# Nanobody variants against a DUF2158 domain-containing protein

Our target was a DUF2158 domain-containing protein from Pseudomonadota: MKYSDGNNVKLGDRVFWIASNPIEKGTVVCLIDEGKFLDGYDFTLLKQKGGGIMVLFDDMGLVQIFRDDDTDLGIIKRKTGFLDS

Here was the starting nanobody, numbered sequentially along its chain: QVQLVESGGGLVQPGGSLRLSCAASGFSDPSILVHLLGWFRQAPGQGLEAVAAIFVRNGNTYYADSVKGRFTISRDNSKNTLYLQMNSLRAEDTAVYYCAALVVLESDFYNLHEYWGQGTLVTVSS

Modelled complex:
């Protein structure tokens, strides 16, 4: 799954959502289709219910972005020092 | 100093066209990474809505569903100018239109910073 700027979505990424008002910022907490998640954010059972990713937005809370939708997300910062670095 | 200045708003009849311009300056600082340049609008009694945007890294565009096929965002990199071509205008397009830049600063890379123009009024009325 990719951000609207073409970068691959990775676990722990800090993101912004252009379709929100005001512009929401959040953290990627689950890669549903890959079965990867931050501690406490196992949403992998949603793989058969649209899949995609789970984002924890600072004000809106948890939002599923479905695998078949455009994300309308941009990356602010990638977490480093883990397997994905 | 970062600055965004809109122009091109005005009164137009339904079905008409307008072209908005946004002159951007101060973004040449290498400590500023521009992620997105875009047009936002606020109609009377409504919240702020993203209308169209360019993701700077790959040139990908975003359009609100309400404007797809009618509005076109473009950028002239040599002039640091962002454009919004608005065709087939409707009364519901009446709003103040803002140019915006969403950036990450080297000194504060955990946060998204927003720079906004002053706005330009577009009125679509018979």
């Amino acid at each position: 799954m990719k951000y609207s700027d073409g970068n691959n979505v990775k676990l722990g990424d800090r993101v912004f959502w252009i379709a929100s008002n005001p512009i929401e910022k959040g953290t990627v907490v689950c890669l549903i289709d890959e079965g990867k998640f931050l501690d406490g954010y196992d949403f992998t059972l949603l793989k058969q219910k649209g899949g995609g990713i789970m984002v924890l937005f600072d004000d809106m809370g948890l939002v599923q972005i479905f695998r078949d939708d455009d994300t309308d997300l941009g990356i602010i910062k990638r977490k480093t020092g883990f397997l994905d670095s | 100093q970062v600055q965004l200045v809109e122009s091109g708003g005005g009164l137009v009849q339904p079905g008409g066209s307008l072209r908005l311009s946004c002159a951007a300056s101060g973004f040449s600082d290498p400590s500023i990474l521009v992620h997105l340049l875009g047009w936002f609008r606020q109609a009377p009694g409504q919240g702020l809505e993203a209308v169209a945007a360019i993701f700077v890294r790959n040139g990908n565009t975003y359009y609100a569903d309400s404007v797809k096929g009618r509005f076109t965002i473009s950028r002239d990199n040599s002039k640091n100018t962002l454009y919004l071509q608005m065709n087939s205008l409707r009364a519901e397009d009446t709003a103040v239109y803002y140019c915006a830049a969403l950036v990450v600063l080297e000194s504060d890379f955990y946060n998204l910073h927003e720079y906004w123009g002053q706005g330009t009024l577009v009125t679509v009325s018979s």

All structures and binding outcomes were computed rather than measured.

## Candidate 1

As a result of Phe55→Ile/Asn60→Leu/Asn111→Ser, predicted affinity fell below that of the start. In the binder's CDR2, Phe55 had rested against target Ser4, Asp5, Phe16 and Ile18, while Asn60 hydrogen-bonded to the Ser4 backbone. Asn111, in CDR3, had only grazed target Ile76. The variant could not be placed reliably, so the lost ring and lost hydrogen-bonding group remained only suspects.

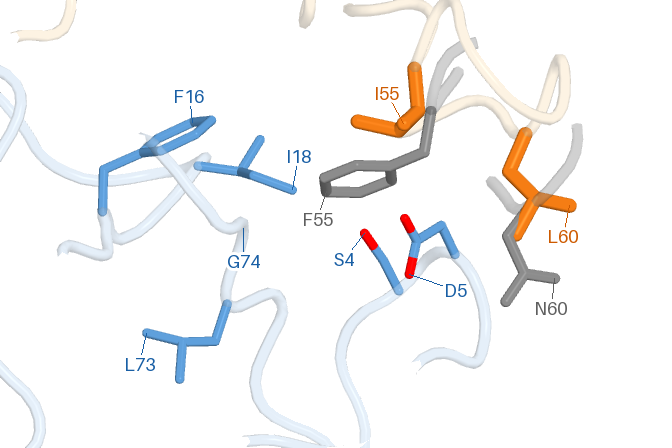
Phe55→Ile/Asn60→Leu near target Ser4, Asp5, Phe16 and Ile18, with old side chains gray, new ones orange and target residues blue. The close-ups each come from a single predicted structure, whose polar contacts are dashed; the description keeps to bonds found in a majority of the models.

## Candidate 2

For Leu102→His/Val104→Leu/Asn111→His, the computed verdict against the start was detrimental. All three mutations lay in CDR3, where Leu102 had contacted target Phe16 and Ile23, and Val104 had met target Ile76. A polar histidine may have suited that greasy patch poorly, but no dependable pose emerged to show it.

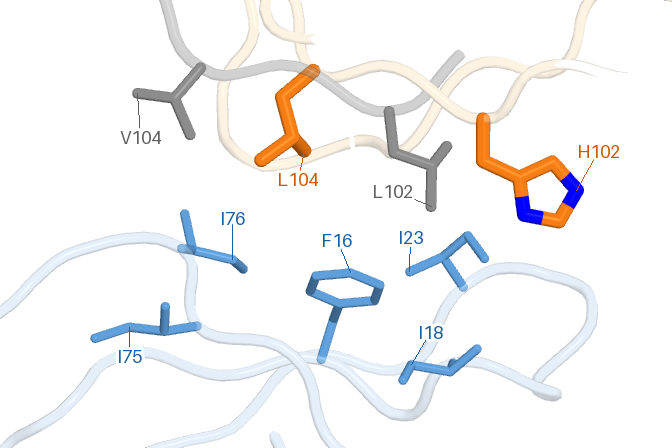
Leu102→His/Val104→Leu beside target Phe16, Ile23 and Ile76.

## Candidate 3

Computed against the running best, still the start, Leu36→His/Tyr62→Phe/Asn111→Gln came out negative for binding. Leu36 of CDR1 had leaned on target Phe16 and Ile18, and Tyr62 of CDR2 on target Ile18 and Asp72. The mutations made one hydrophobic contact polar and removed the tyrosine's hydroxyl. Either might have mattered, though the new arrangement was uncertain.

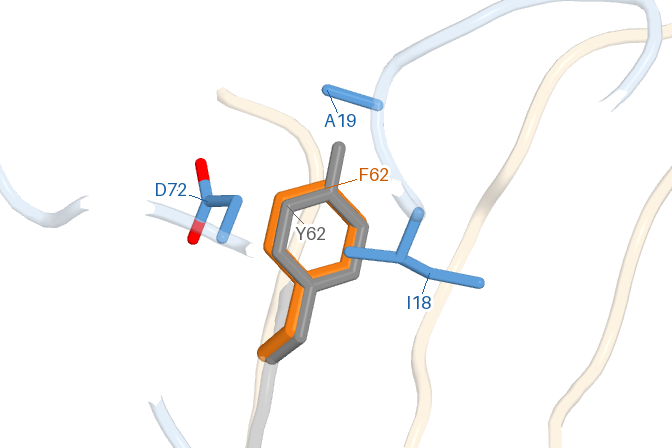
Tyr62→Phe laid onto the earlier design's pose, with target Ile18, Ala19 and Asp72.

## Candidate 4

The Phe109→Pro change seemed to help predicted binding, and it was carried forward. This CDR3 phenylalanine had lain against target Lys77, whereas proline only brushed Ile76 and Lys77. Elsewhere, however, binder Phe55 reached target Leu73, and binder Glu114 formed a salt bridge with target Lys25. Proline restricts the backbone, so perhaps a differently seated loop more than repaid the local loss.

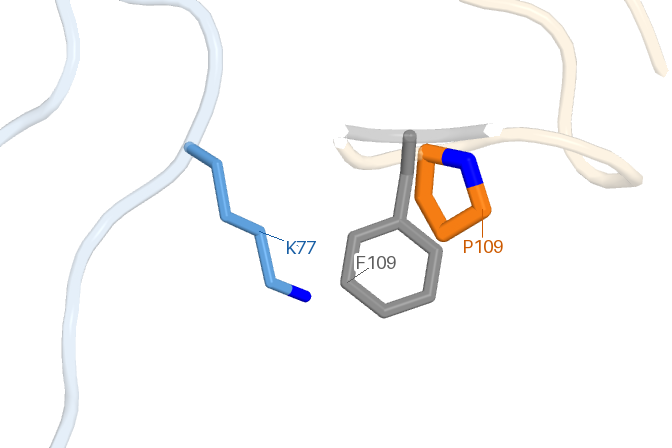
Phe109→Pro next to target Lys77.

## Candidate 5

With Ala53→Val, a great deal of predicted affinity was lost relative to the new running best. This CDR2 alanine had made only glancing contact with target Ile18, and the valine variant had no trustworthy pose. Branching close to the backbone may have crowded neighbouring residues, but the contacts did not explain so large a drop.

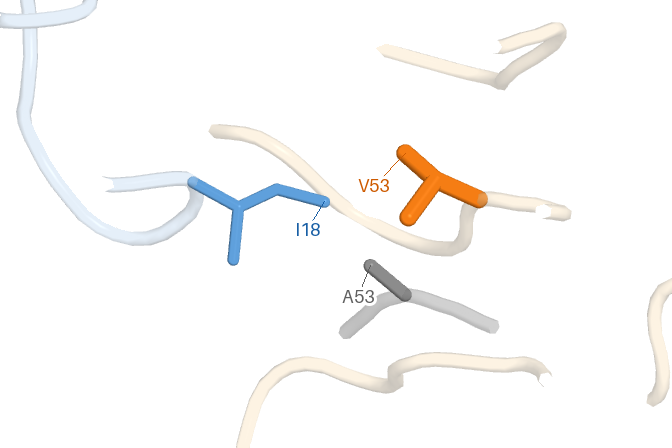
Ala53→Val next to target Ile18.

## Candidate 6

The verdict on Phe55→Tyr/Pro109→Ile/Glu114→Trp was strongly detrimental to modelled binding. This candidate added a hydroxyl to the ring lying against target Phe16, Ile18 and Leu73, gave up the proline, and removed the charge that paired with target Lys25. Without a credible complex, I could not divide the blame.

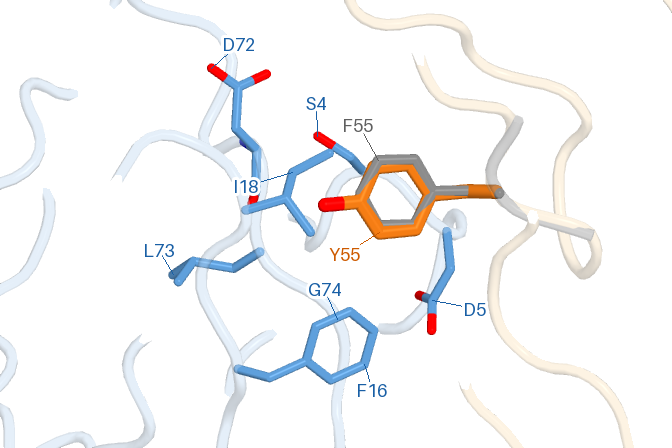
Phe55→Tyr overlaid on the earlier design's pose, among target Phe16, Ile18, Asp72 and Leu73.

## Candidate 7

Compared with the running best, Leu36→Phe/Asn60→His/Asn111→Ile was computed to be sharply negative for binding. Rings replaced both the leucine against target Phe16 and Ile18 and the asparagine bonded to the target's Ser4 backbone. The fit there may have been too close for added bulk, although the variant's position was unresolved.

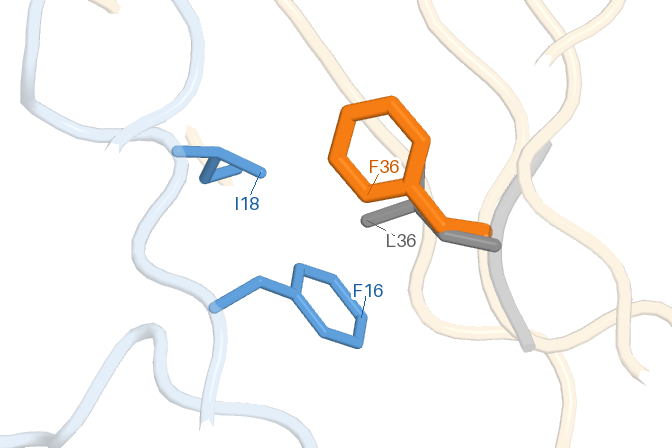
Leu36→Phe beside target Phe16 and Ile18.

## Candidate 8

The His35→Ile/Leu36→Tyr/Tyr62→Trp change seemed to hurt predicted binding badly. In CDR1, His35 had touched target Phe16 and hydrogen-bonded to the backbone of target Ile75, a bond that an isoleucine side chain cannot make. Binder positions 36 and 62, both against target Ile18, grew at the same time. No convincing pose was available to distinguish a missing bond from crowding.

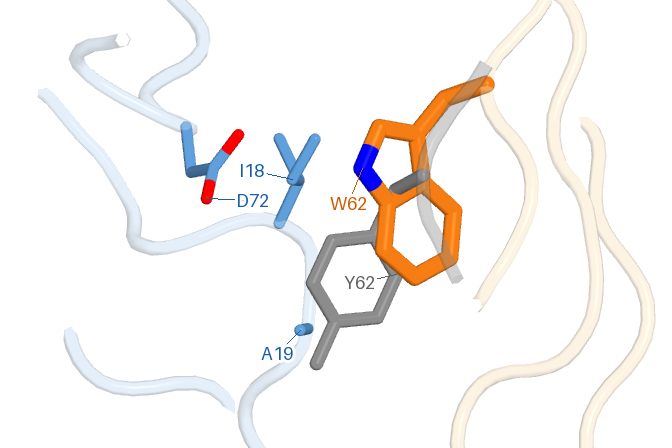
Tyr62→Trp with target Ile18, Ala19 and Asp72.

## Candidate 9

As a result of Leu36→Trp/Phe55→Leu/Val104→Met, expected affinity dropped steeply. Binder Leu36 and Phe55 had shared target Phe16 and Ile18, while Val104 covered target Ile76. All the replacements were hydrophobic, yet no clear binding mode emerged, which suggested that this surface cared about shape as well as greasiness.

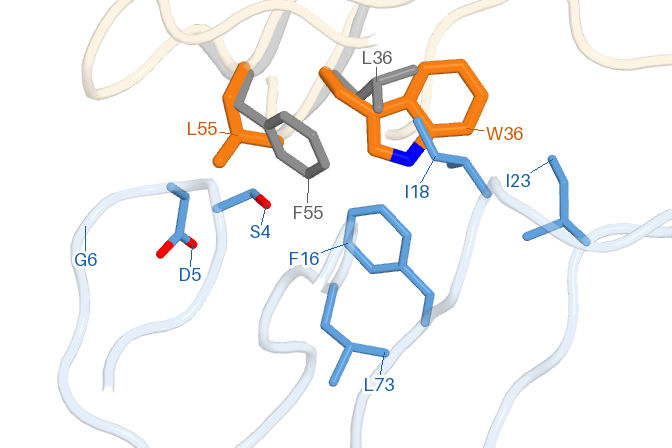
Leu36→Trp/Phe55→Leu laid onto the earlier design's pose, near target Phe16, Ile18, Ile23 and Leu73.

## Candidate 10

Asn60→Gln/Tyr62→Val/Leu102→Phe was judged highly detrimental in the prediction. It lengthened the amide that had reached the target's Ser4 backbone, removed the ring against target Ile18, Ala19 and Asp72, and enlarged the residue facing target Phe16 and Ile23. Any of these might have spoiled the fit, and the new contacts could not be assigned.

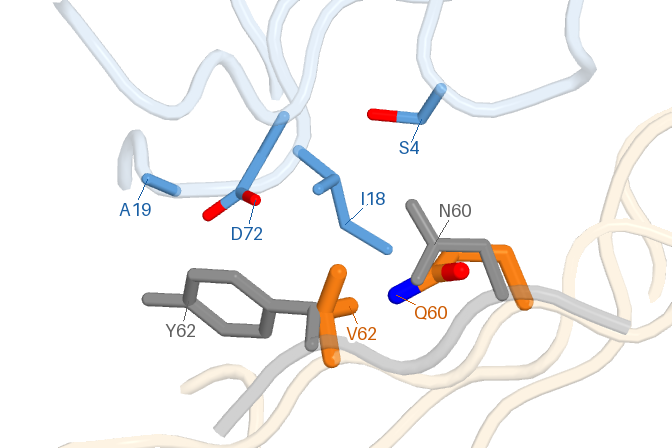
Asn60→Gln/Tyr62→Val near target Ser4, Ile18, Ala19 and Asp72.

## Candidate 11

Computed against the running best, His35→Lys/Phe55→Trp/Asn111→Asp was positive for binding, and all three mutations joined Pro109. Lys35 preserved histidine's contact with target Phe16 and its bond to the Ile75 backbone. Trp55 kept the old ring's partners and extended to target Gly74. Asp111 formed a salt bridge with target Lys25 as binder Glu114 lost its own, so that lysine exchanged partners. No single mutation could claim the gain.

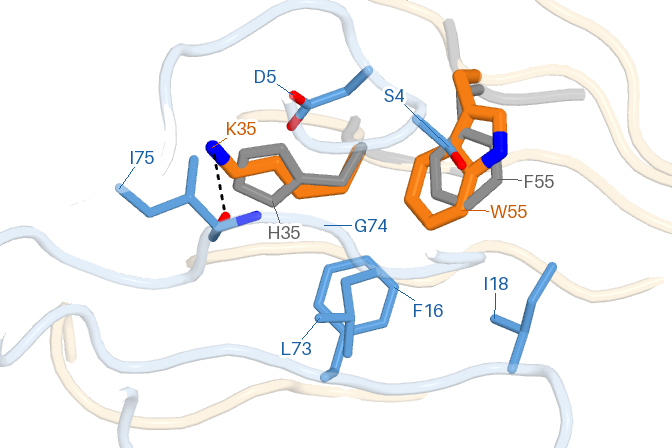
His35→Lys/Phe55→Trp among target Phe16, Ile18, Gly74 and Ile75.

## Candidate 12

The Ala53→Leu/Tyr62→Trp/Asp111→Arg change seemed to hurt modelled binding. Leu53 settled against target Ile18, and binder Phe40 shifted there from target Ile23, but binder Trp55 and Trp62 both lost touch with Ile18. Arg111 gave up the salt bridge to target Lys25, as one would expect of two positive charges. Both the repacking and the charge reversal were plausible costs.

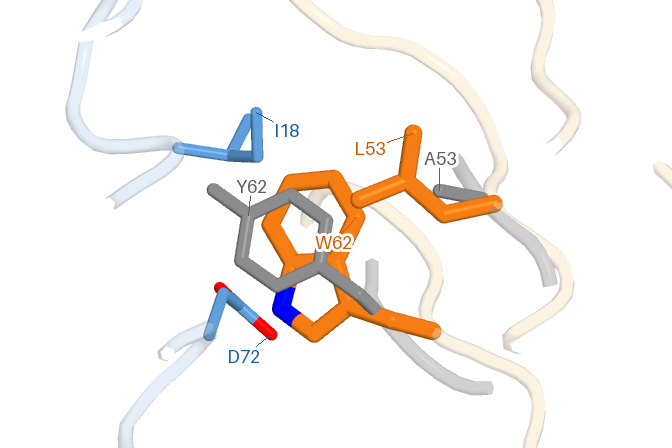
Ala53→Leu/Tyr62→Trp beside target Ile18 and Asp72.

## Candidate 13

Through Trp55→Met alone, much predicted affinity was lost. Methionine still met target Ser4, Asp5 and Ile18, but no longer Phe16, Asp72, Leu73 or Gly74. Binder Asn58 also lost its bond to the target's Ser4 backbone, although Lys35 picked up target Ile76. Apparently a slim, flexible chain could not span this site as a broad ring did.

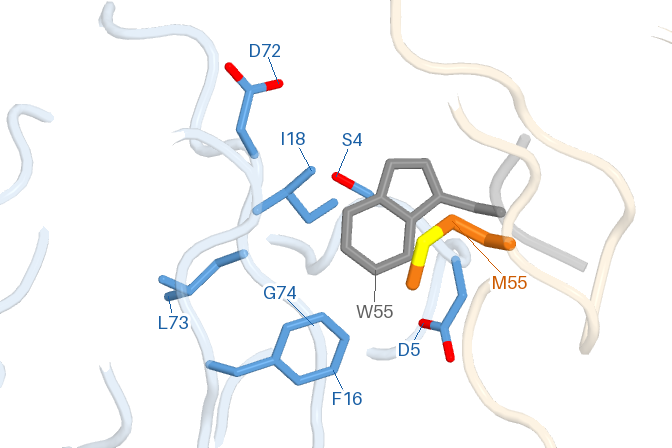
Trp55→Met among target Ser4, Asp5, Phe16, Ile18 and Asp72 to Gly74.

## Candidate 14

For Leu36→Val/Asn60→Leu/Leu102→Phe, the computed verdict was severely detrimental. Val36 touched target Phe16 as well as Ile18, and Phe102 kept target Ile23 while trading Phe16 for Ile18. Leu60 remained against target Ser4 but could not hydrogen-bond to it. Plenty of packing survived, so the missing bond or a poorer match in shape may have been responsible.

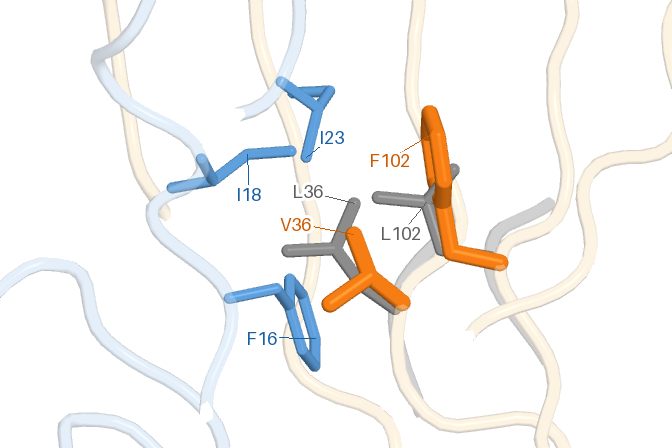
Leu36→Val/Leu102→Phe with target Phe16, Ile18 and Ile23.

## Candidate 15

Set against the running best, Glu114→Met was negative for predicted binding. Both side chains merely skimmed target Ile23 from CDR3. Binder Trp55 lost target Asp72, while other binder residues gained contacts with target Ile18 and Ala19. These shifts gave no clear explanation, though the glutamate may still have attracted target Lys25 from a distance.

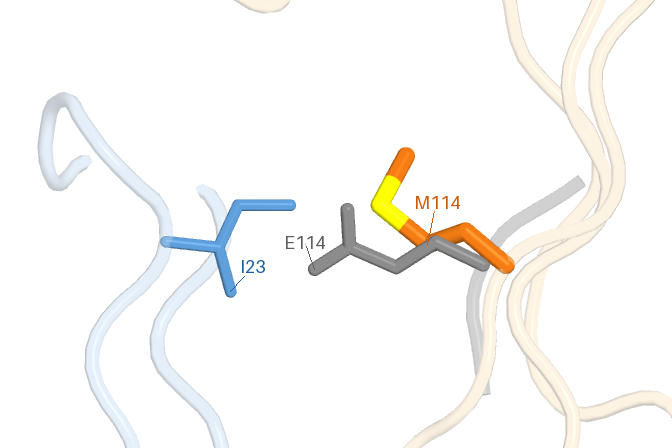
Glu114→Met next to target Ile23.

## Candidate 16

The Trp55→Phe/Pro109→Asp/Asp111→Gly change seemed to improve predicted binding, and this candidate became the running best. Phe55 reached the same target residues as tryptophan had. Where proline had simply rested against target Lys77, Asp109 made a salt bridge, while Gly111 gave up the bridge to target Lys25. The charge may have been better placed at 109, or glycine may have eased the loop; the effects were not separated.

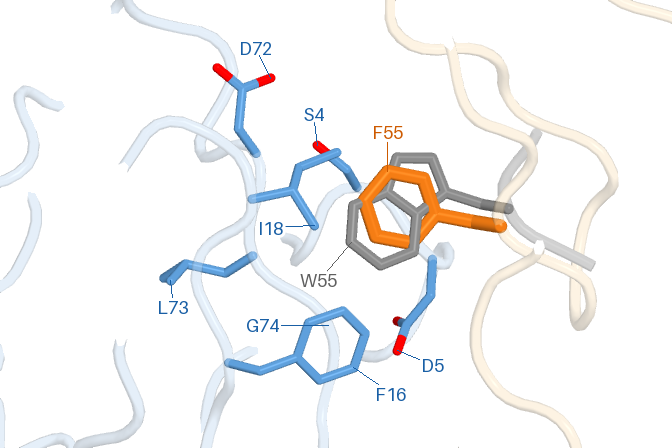
Trp55→Phe among target Ser4, Asp5, Phe16, Ile18 and Asp72 to Gly74.

## Candidate 17

As a result of Phe55→Tyr, predicted affinity declined. Tyrosine gained a hydrogen bond to the backbone of target Asp72 and stayed against Ser4, Asp5 and Phe16, but lost its packing with Ile18 and Asp72 to Gly74. Accommodating the hydroxyl probably displaced the ring, at a cost the new bond did not cover.

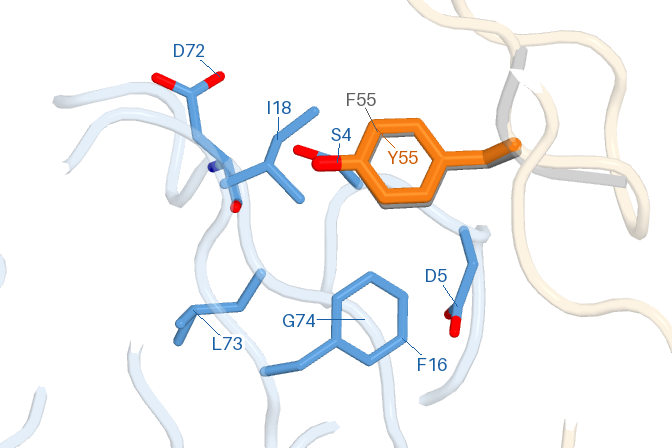
Phe55→Tyr among target Ser4, Asp5, Phe16, Ile18 and Asp72 to Gly74.

## What the predictions favored

The best design overall was candidate 16, predicted to bind far better than the start. Its net mutations were His35→Lys/Phe109→Asp/Asn111→Gly.

Here was its sequence: QVQLVESGGGLVQPGGSLRLSCAASGFSDPSILVKLLGWFRQAPGQGLEAVAAIFVRNGNTYYADSVKGRFTISRDNSKNTLYLQMNSLRAEDTAVYYCAALVVLESDDYGLHEYWGQGTLVTVSS

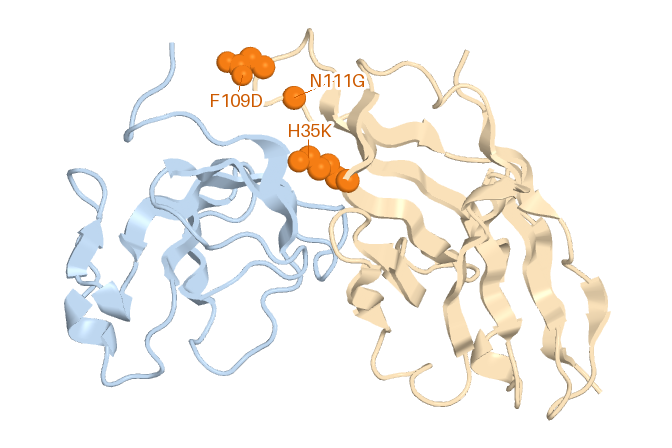
The final complex, with the target pale blue, the binder pale orange and the side chains of His35→Lys/Phe109→Asp/Asn111→Gly as orange spheres.

So what did this target want? The predictions favored close coverage of its hydrophobic strand residues, especially Phe16 and Ile18. The clearest case was binder position 55, where phenylalanine or tryptophan served, while single mutations to tyrosine and especially methionine did worse. Around it, the best design kept Leu36, Tyr62, Leu102, Val104 and Leu112, with framework Phe40 against target Ile23. Replacements at 36, 62, 102 and 104 appeared only in losing combinations, which supported keeping the originals without proving each essential.

The favored design also held the target's backbone through polar side chains: Lys35, like histidine before it, bonded to target Ile75, and Arg57, Asn58 and Asn60 bonded along target Ser4 and Asp5. In CDR3, every improvement came with a new salt bridge from an acidic residue to a target lysine, ending with Asp109 against Lys77.

The predictions argued against valine in place of the binder's small Ala53 and against methionine in place of Glu114, although both sites had little direct contact. More tentatively, they discouraged rings at 36 and 102, replacing Asn60, and a positive charge at 111, near target Lys25.